Reading a minibinder's interface with a BIG2 domain protein

The starting design is a 66-residue minibinder whose three helices sit against a BIG2 domain-containing protein from Corynebacterium, mostly along the target's loops.

Target sequence: MKRFGALLLTTLTLTLPTACTNESEVDFEAPVYVTVDSLDGAKVTITKHQPLVVPVGENLDADAWTEGSVDNETVAAFEPGPSFHAVGVGTTSAQLTNPDTGEVYTFTLVAK

Starting binder: MPFYFKNKTEEYKKIAYEIFKKYLEKIAKDEGETPSEEEVREQFEKQWKHPYSYQYFRSIYLYLNR

The predicted pose of the binder on its target:
Amino acid sequence: MKRFGALLLTTLTLTLPTACTNESEVDFEAPVYVTVDSLDGAKVTITKHQPLVVPVGENLDADAWTEGSVDNETVAAFEPGPSFHAVGVGTTSAQLTNPDTGEVYTFTLVAK
Amino acid sequence: MPFYFKNKTEEYKKIAYEIFKKYLEKIAKDEGETPSEEEVREQFEKQWKHPYSYQYFRSIYLYLNR
């Protein structure tokens, strides 16, 4: 027991990295922004960390963009506002309806 | 919707930060990790600068509360 004075110094340096915290780096990426003007016929790659967010423009009410869908809901999900999040891995067709014009944009989501 | 951030007031910034923090925590939990406060703040400030980030914070709020 009398020989662990140097061990204490070594242990102290090991604890300086704050090993008692559970902080870690996460895989974060910014969302994919695709404007309404570019959405129809697009092929958009998303991940669990990187949704598709569709800017609807400064003069449009994003809250009104409530009509969206995906063909395979095990791959991706629509949120009003509008956006699409990855749920699993795969490829699906998706649709978004413009509330002002009734126009339907059809595009492809590739969830990785 | 309380997350309409066009004016980018400090009040709305605090709300957006808490939403973003919950989102990063969810991602990290799925990976078995916990994000540091420094990482959360750094990533939030990057996203807050984007002119359409209000739609992003709104989208993750709605996603988290499905």
């Amino acid at each position: 027991m009398k020989r662990f004075g140097a061990l204490l110094l070594t242990t102290l340096t090991l604890t300086l990295p704050t090993a008692c915290t559970n902080e870690s780096e996460v895989d974060f990426e910014a969302p994919v922004y695709v404007t309404v003007d570019s959405l129809d016929g697009a092929k958009v790659t998303i991940t669990k960390h990187q949704p598709l967010v569709v800017p609807v423009g400064e003069n449009l009410d994003a809250d009104a963009w409530t009509e969206g869908s995906v063909d395979n809901e095990t791959v991706a999900a629509f949120e009003p506002g509008p956006s699409f999040h990855a749920v699993g891995v795969g490829t699906t067709s998706a649709q978004l309806t413009n509330p002002d014009t009734g126009e339907v944009y059809t595009f492809t989501l590739v969830a990785k | 919707m309380p997350f309409y951030f066009k004016n980018k007031t400090e009040e709305y910034k605090k709300i957006a930060y808490e939403i973003f923090k919950k989102y990063l925590e969810k991602i990290a939990k799925d990976e078995g990790e916990t994000p540091s406060e420094e990482e959360v703040r750094e990533q939030f400030e990057k996203q807050w600068k984007h002119p359409y980030s209000y739609q992003y914070f709104r989208s993750i709020y709605l996603y988290l509360n499905r």

All structures and binding outcomes here come from computation, not measurement.

The binder's first two helices gather around target Phe28, and helix 1 also reaches target Lys48 and His49. The loop after helix 2 rests on target Tyr33, while helix 3 meets the target's Pro51 to Val56 stretch, Asp63 and Pro80. Below, residues belong to the binder unless marked as the target's. Each trial alters the running best, initially the starting design, and only improvements are carried forward.

Tyr23 in helix 1 hydrogen-bonds to the backbone of target Lys48, and loop residue Tyr52 lies against target Tyr33 and Pro55. Were the binder to carry Y23L+Y52F, how would it fare?

Prediction: Likely worse than the start, which stays. Leu23 only grazes target His49, and Phe52 keeps target Pro55 but loses target Tyr33. The missing hydrogen bond may matter, though either change could be responsible.

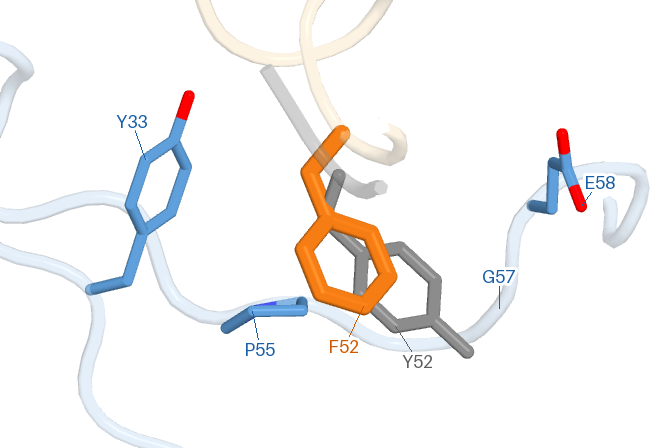
Y52F near target Tyr33 and Pro55, with the old side chain gray, the new one orange and target residues blue. Each close-up shows one of several predicted models, with close polar atoms joined by dashes; the text follows the consensus of the predictions, so the two can differ.

Glu31 in helix 1 hydrogen-bonds to target His49. Is the E31Q variant expected to outperform the running best?

Prediction: Yes, it outperforms, and E31Q is carried forward. Gln31 rests on target Asp27 and hydrogen-bonds to its backbone. A neutral amide probably suits this acidic loop better than a negative charge does.

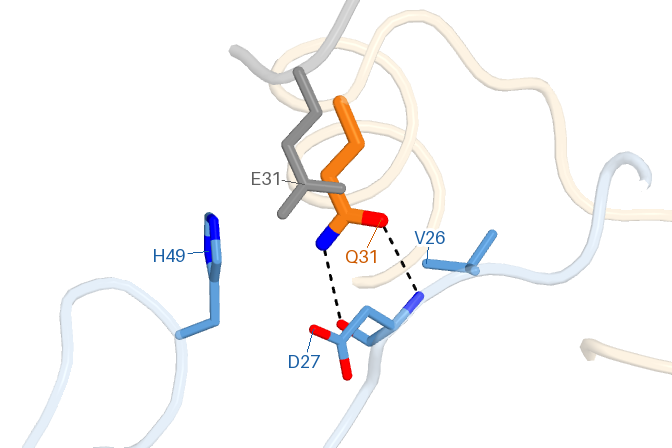
E31Q beside target Val26, Asp27 and His49.

Phe3, in the opening loop, leans on target Asn59. Does F3S bring about stronger predicted binding?

Prediction: No, binding roughly matches the running best, which is kept. Ser3 makes no lasting contact, suggesting that the ring contributes little.

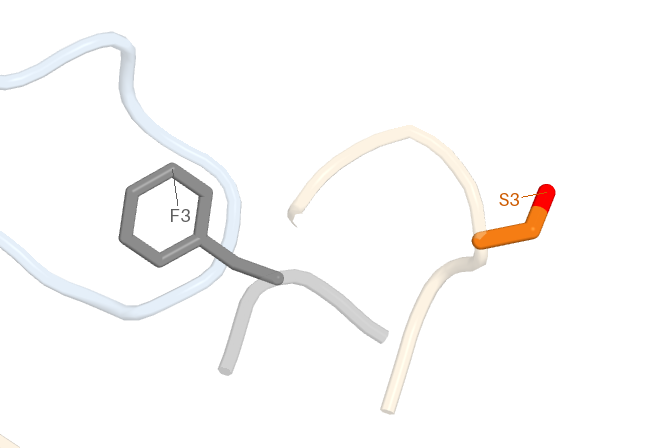
F3S, with the old binder laid onto the new pose and no target residue close enough to draw.

In helix 1, Ile27 touches target Phe28 and His49, and Asp30 pairs with target Lys48. Glu39 in helix 2 meets target Val26, and Arg58 in helix 3 pairs with target Asp63. Would I27K+D30E+E39F+R58K leave the target bound more firmly in the model?

Prediction: No, less firmly. The binder shifts, Lys27 trades its packing for a hydrogen bond to the backbone of target Lys48, and Glu30 loses the salt bridge. Phe39 and Lys58 keep the old partners, so the helix 1 losses are a plausible cause.

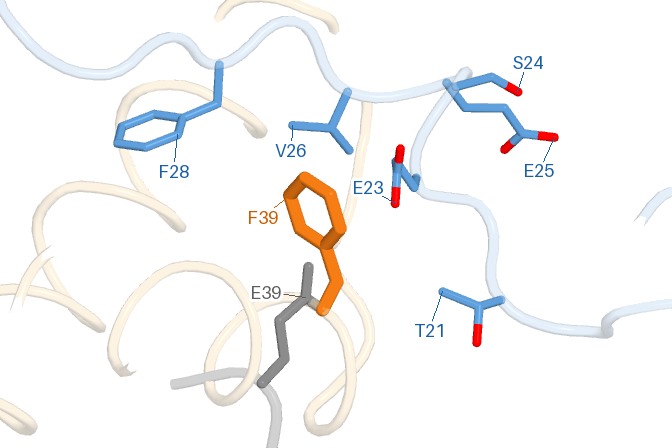
E39F near target Glu25, Val26 and Phe28.

Loop residues His50 and Tyr52 rest on target Tyr33 and Pro55, respectively. What does H50Q+Y52G do to predicted affinity?

Prediction: Reduces it. Gln50 still meets target Tyr33, but Gly52 hardly reaches the surface. Replacing a ring with glycine probably costs packing and loosens the loop.

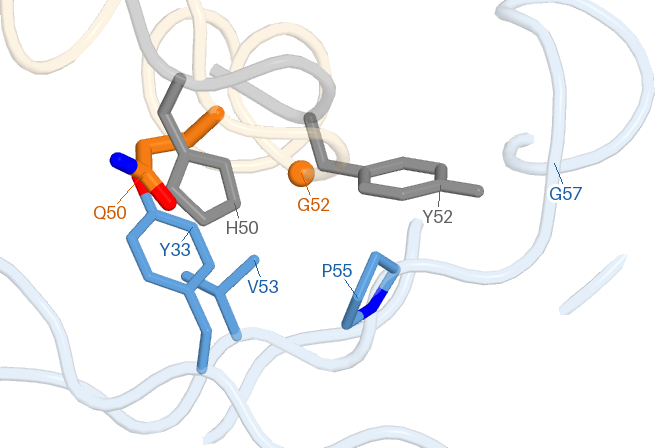
H50Q+Y52G beside target Tyr33, Val53 and Pro55.

Phe3 touches target Asn59, Phe20 in helix 1 and Gln43 in helix 2 contact target Phe28, and Tyr23 now hydrogen-bonds to the backbone of target His49. How would a binder carrying F3Y+F20L+Y23E+Q43K fare?

Prediction: Likely far worse than the running best. It cannot be placed reliably on the target, so no contacts explain the drop.

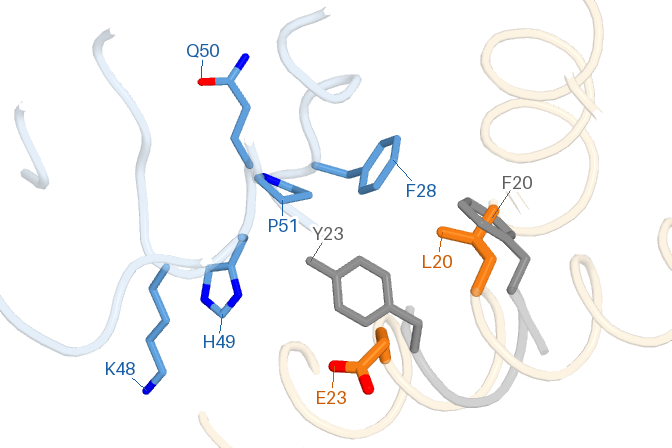
F20L+Y23E laid onto the earlier design's pose, near target Phe28, Lys48 and His49.

Met1 has no stable contact, and Glu33, in the loop after helix 1, brushes target Glu25 and Val26. Should the M1G+E33K variant outperform the running best?

Prediction: Yes, it outperforms, and both changes are kept. Lys33 hydrogen-bonds to the backbone of target Glu25 and lies against target Val26, while Gly1 skims target Asp63. Reversing the charge beside the acidic loop seems the likelier cause, though it is not tested alone.

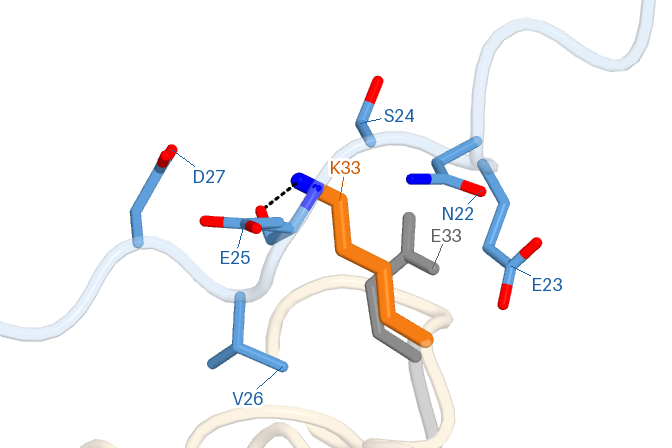
E33K beside target Glu23, Glu25, Val26 and Asp27.

Glu42 in helix 2 has no regular partner on the target. Does E42R bring about stronger computed binding?

Prediction: No, binding is about level, and the change is not kept. Arg42 forms a salt bridge with target Glu25, but competition from water may leave such a pair worth little.

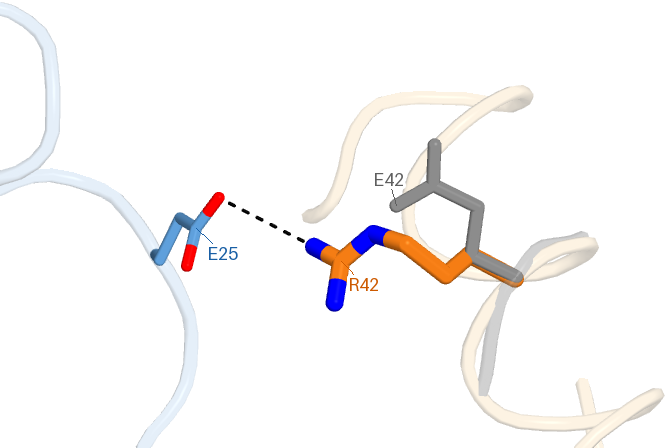
E42R with target Glu25.

Pro2 has no lasting contact, Gln47 in helix 2 meets target Phe28 and Ala30, and Tyr52 covers target Pro55 and Gly57. Gln55 in helix 3 touches target Ala62 and hydrogen-bonds to the backbone of target Val54, Val56 and Gly81. Is P2E+Q47F+Y52G+Q55I expected to hold the target more firmly?

Prediction: No, far less firmly. No dependable binding arrangement emerges. Losing the Tyr52 ring and the Gln55 amide together may contribute, but no single change can be blamed.

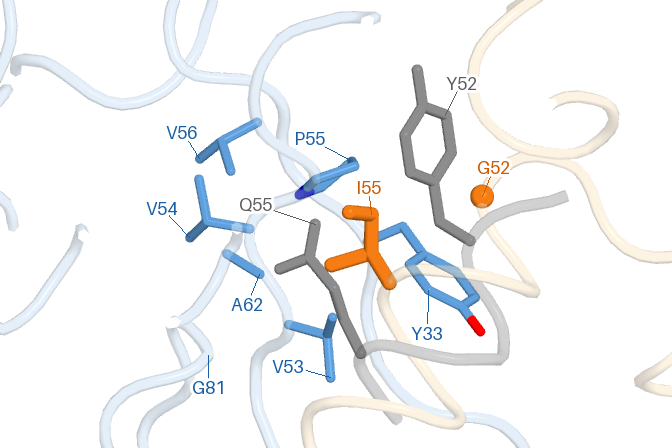
Q55I+Y52G near target Tyr33, Val54, Pro55 and Val56.

Tyr12 in helix 1 and Glu42 lack stable contacts. In helix 3, Ser53 brushes target Tyr33, and Ser59 brushes target Pro51, Val53, Ser83 and His85. What does Y12E+E42R+S53G+S59A do to modelled affinity?

Prediction: Reduces it. The new residues also touch little or nothing, so their contacts offer no clear explanation. Glycine may destabilize helix 3, and elsewhere Asp30 loses its salt bridge to target Lys48.

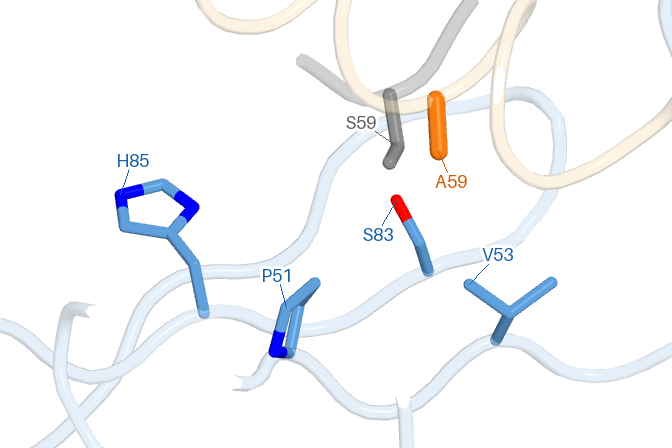
S59A near target Pro51, Val53, Ser83 and His85.

Ile27 sits against target Phe28 and His49, and Arg58 pairs with target Asp63. Were the binder to carry I27H+R58L, how would it fare?

Prediction: Likely worse than the running best. The binder shifts. His27 keeps both partners, while Leu58 rests on target Ala62 and cannot form the salt bridge, a plausible source of the loss.

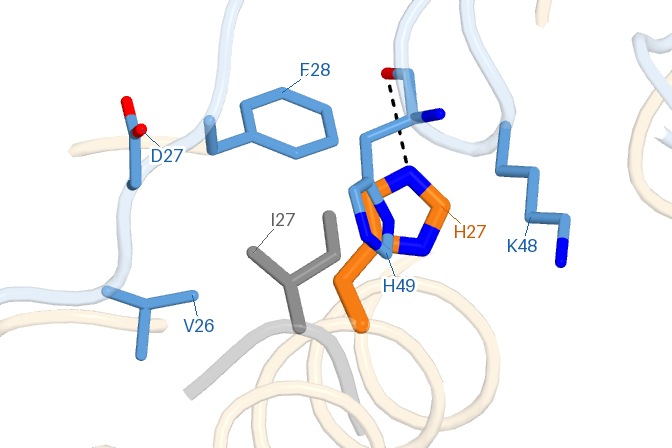
I27H beside target Phe28, Lys48 and His49.

Pro2 lacks a regular partner, His50 touches target Tyr33, Tyr52 meets target Pro55 and Gly57, and the terminal Arg66 pairs with target Glu79. Should the P2R+H50W+Y52S+R66Q variant outperform the running best?

Prediction: No, it underperforms by a wide margin. Arg2 finds no partner, Trp50 only skims target Tyr33, and Ser52 touches target Tyr33 and Pro55. Gln66 grazes target His85. Poorer loop packing and the lost salt bridge may add up.

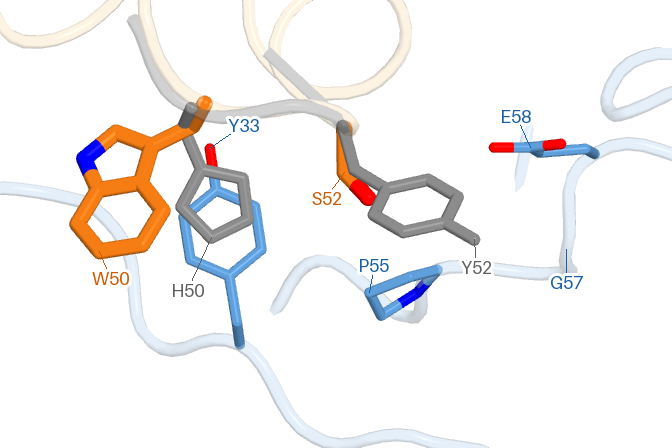
H50W+Y52S near target Tyr33, Pro55 and Gly57.

Gln55 bonds to the target's backbone at Val54, Val56 and Gly81, while Ile60, also in helix 3, brushes target His85. Does Q55F+I60S bring about stronger predicted binding?

Prediction: No, binding weakens greatly, and the binder's placement becomes uncertain. A rigid ring may fit poorly at position 55, or serine at 60 may undermine the binder's own core.

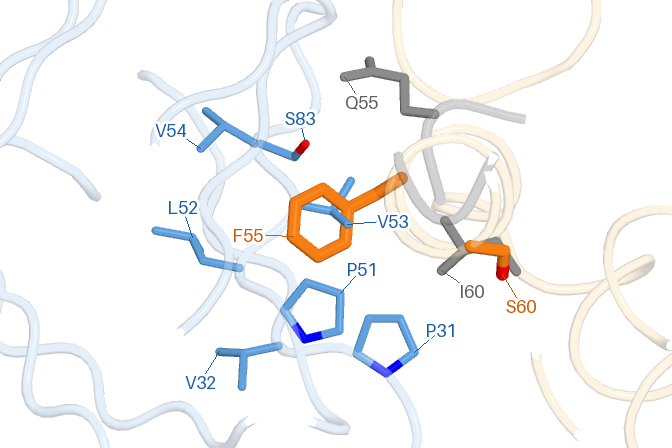
Q55F+I60S laid onto the earlier design's pose, near target Pro51, Val53, Val54 and Ser83.

Phe20 and Ile27 both touch target Phe28, Gln55 holds its backbone hydrogen bonds, and Leu62 in helix 3 leans on target Glu79. Would F20E+I27V+Q55M+L62Y leave the target bound more firmly in the model?

Prediction: Yes, more firmly, and all four changes are kept. Glu20 has no stable contact, and Val27 retains target Phe28 and His49. Met55 settles against target Pro55, Val56 and Ala62, and Tyr62 against target Pro80. This nonpolar packing may outweigh the lost hydrogen bonds, though no change is tested alone.

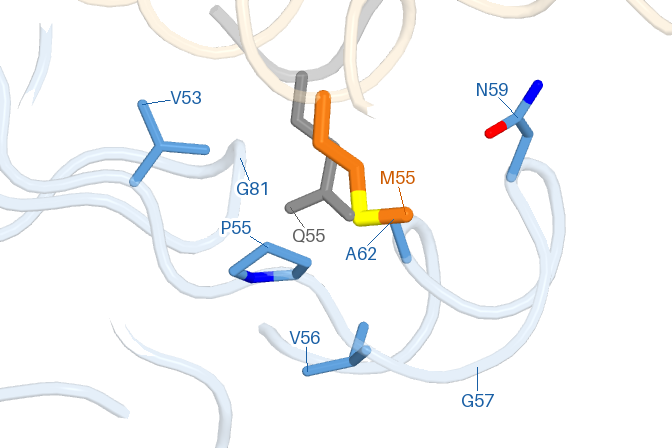
Q55M among target Pro55, Val56, Ala62 and Gly81.

Phe5 in the opening loop grazes target Leu60, and Ala28 in helix 1 touches target Val26. Glu39 bonds to that valine's backbone and meets target Phe28. Arg58 pairs with target Asp63 and bonds to the backbone of target Gly81. What does F5Y+A28M+E39M+R58Q do to predicted affinity?

Prediction: Reduces it sharply. There is no trustworthy placement from which to read contacts. Crowding at position 28 and lost polar bonds at 39 and 58 are possible causes.

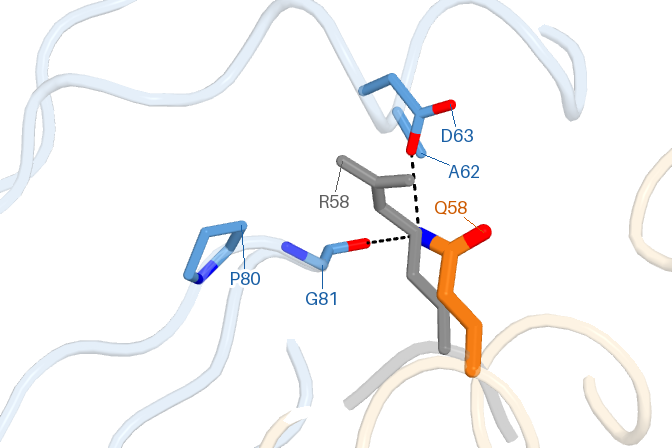
R58Q near target Ala62, Asp63, Pro80 and Gly81.

Ala28 rests on target Val26, and Met55 on target Pro55, Val56 and Ala62. How would a binder carrying A28L+M55I fare?

Prediction: Likely far worse than the running best. Leu28 meets target Phe28 instead, and Ile55 moves to target Val53 and Gly81. Val27 loses target Phe28, and Asp30 its salt bridge. Extra bulk at 28 may displace helix 1, and branched isoleucine may fit less well than flexible methionine.

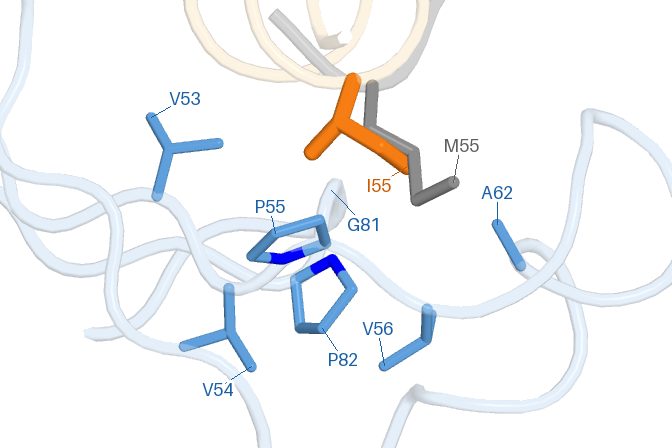
M55I near target Val53, Pro55, Val56 and Gly81.

The best design overall carries M1G+F20E+I27V+E31Q+E33K+Q55M+L62Y and is predicted to bind far better than the start.

Final binder: GPFYFKNKTEEYKKIAYEIEKKYLEKVAKDQGKTPSEEEVREQFEKQWKHPYSYMYFRSIYYYLNR

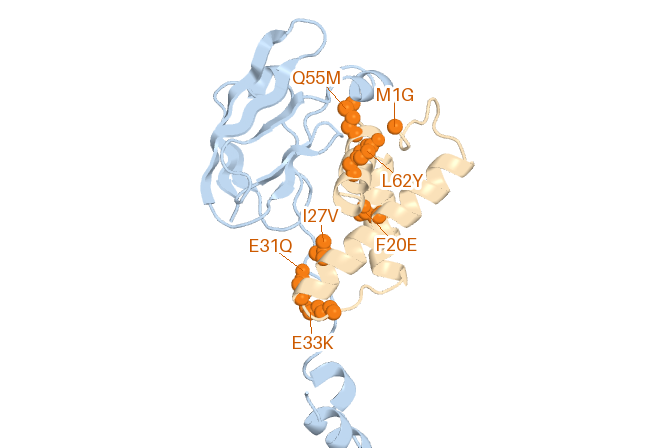
The final complex, with the target pale blue, the binder pale orange and the side chains that differ from the start as orange spheres.

The predictions favor a binder that meets the target's acidic Glu25 to Asp27 stretch with a neutral amide at 31 and probably a positive side chain at 33. Around target Phe28 and His49, they favor nonpolar residues at 24 and 27, a small one at 28 and a hydrogen-bonding tyrosine at 23. Rings at 50 and 52 cover target Tyr33 and Pro55, a flexible methionine at 55 fits by target Val56 and Ala62, and tyrosine at 62 lies on target Pro80. Asp30, Arg58 and Arg66 supply opposite charges for target Lys48, Asp63 and Glu79.

The predictions disfavor variants that replace Tyr23 or Tyr52, enlarge position 28, put isoleucine or phenylalanine at 55, or give up those salt bridges. These cautions come from combined changes, so each is an inference about the individual position.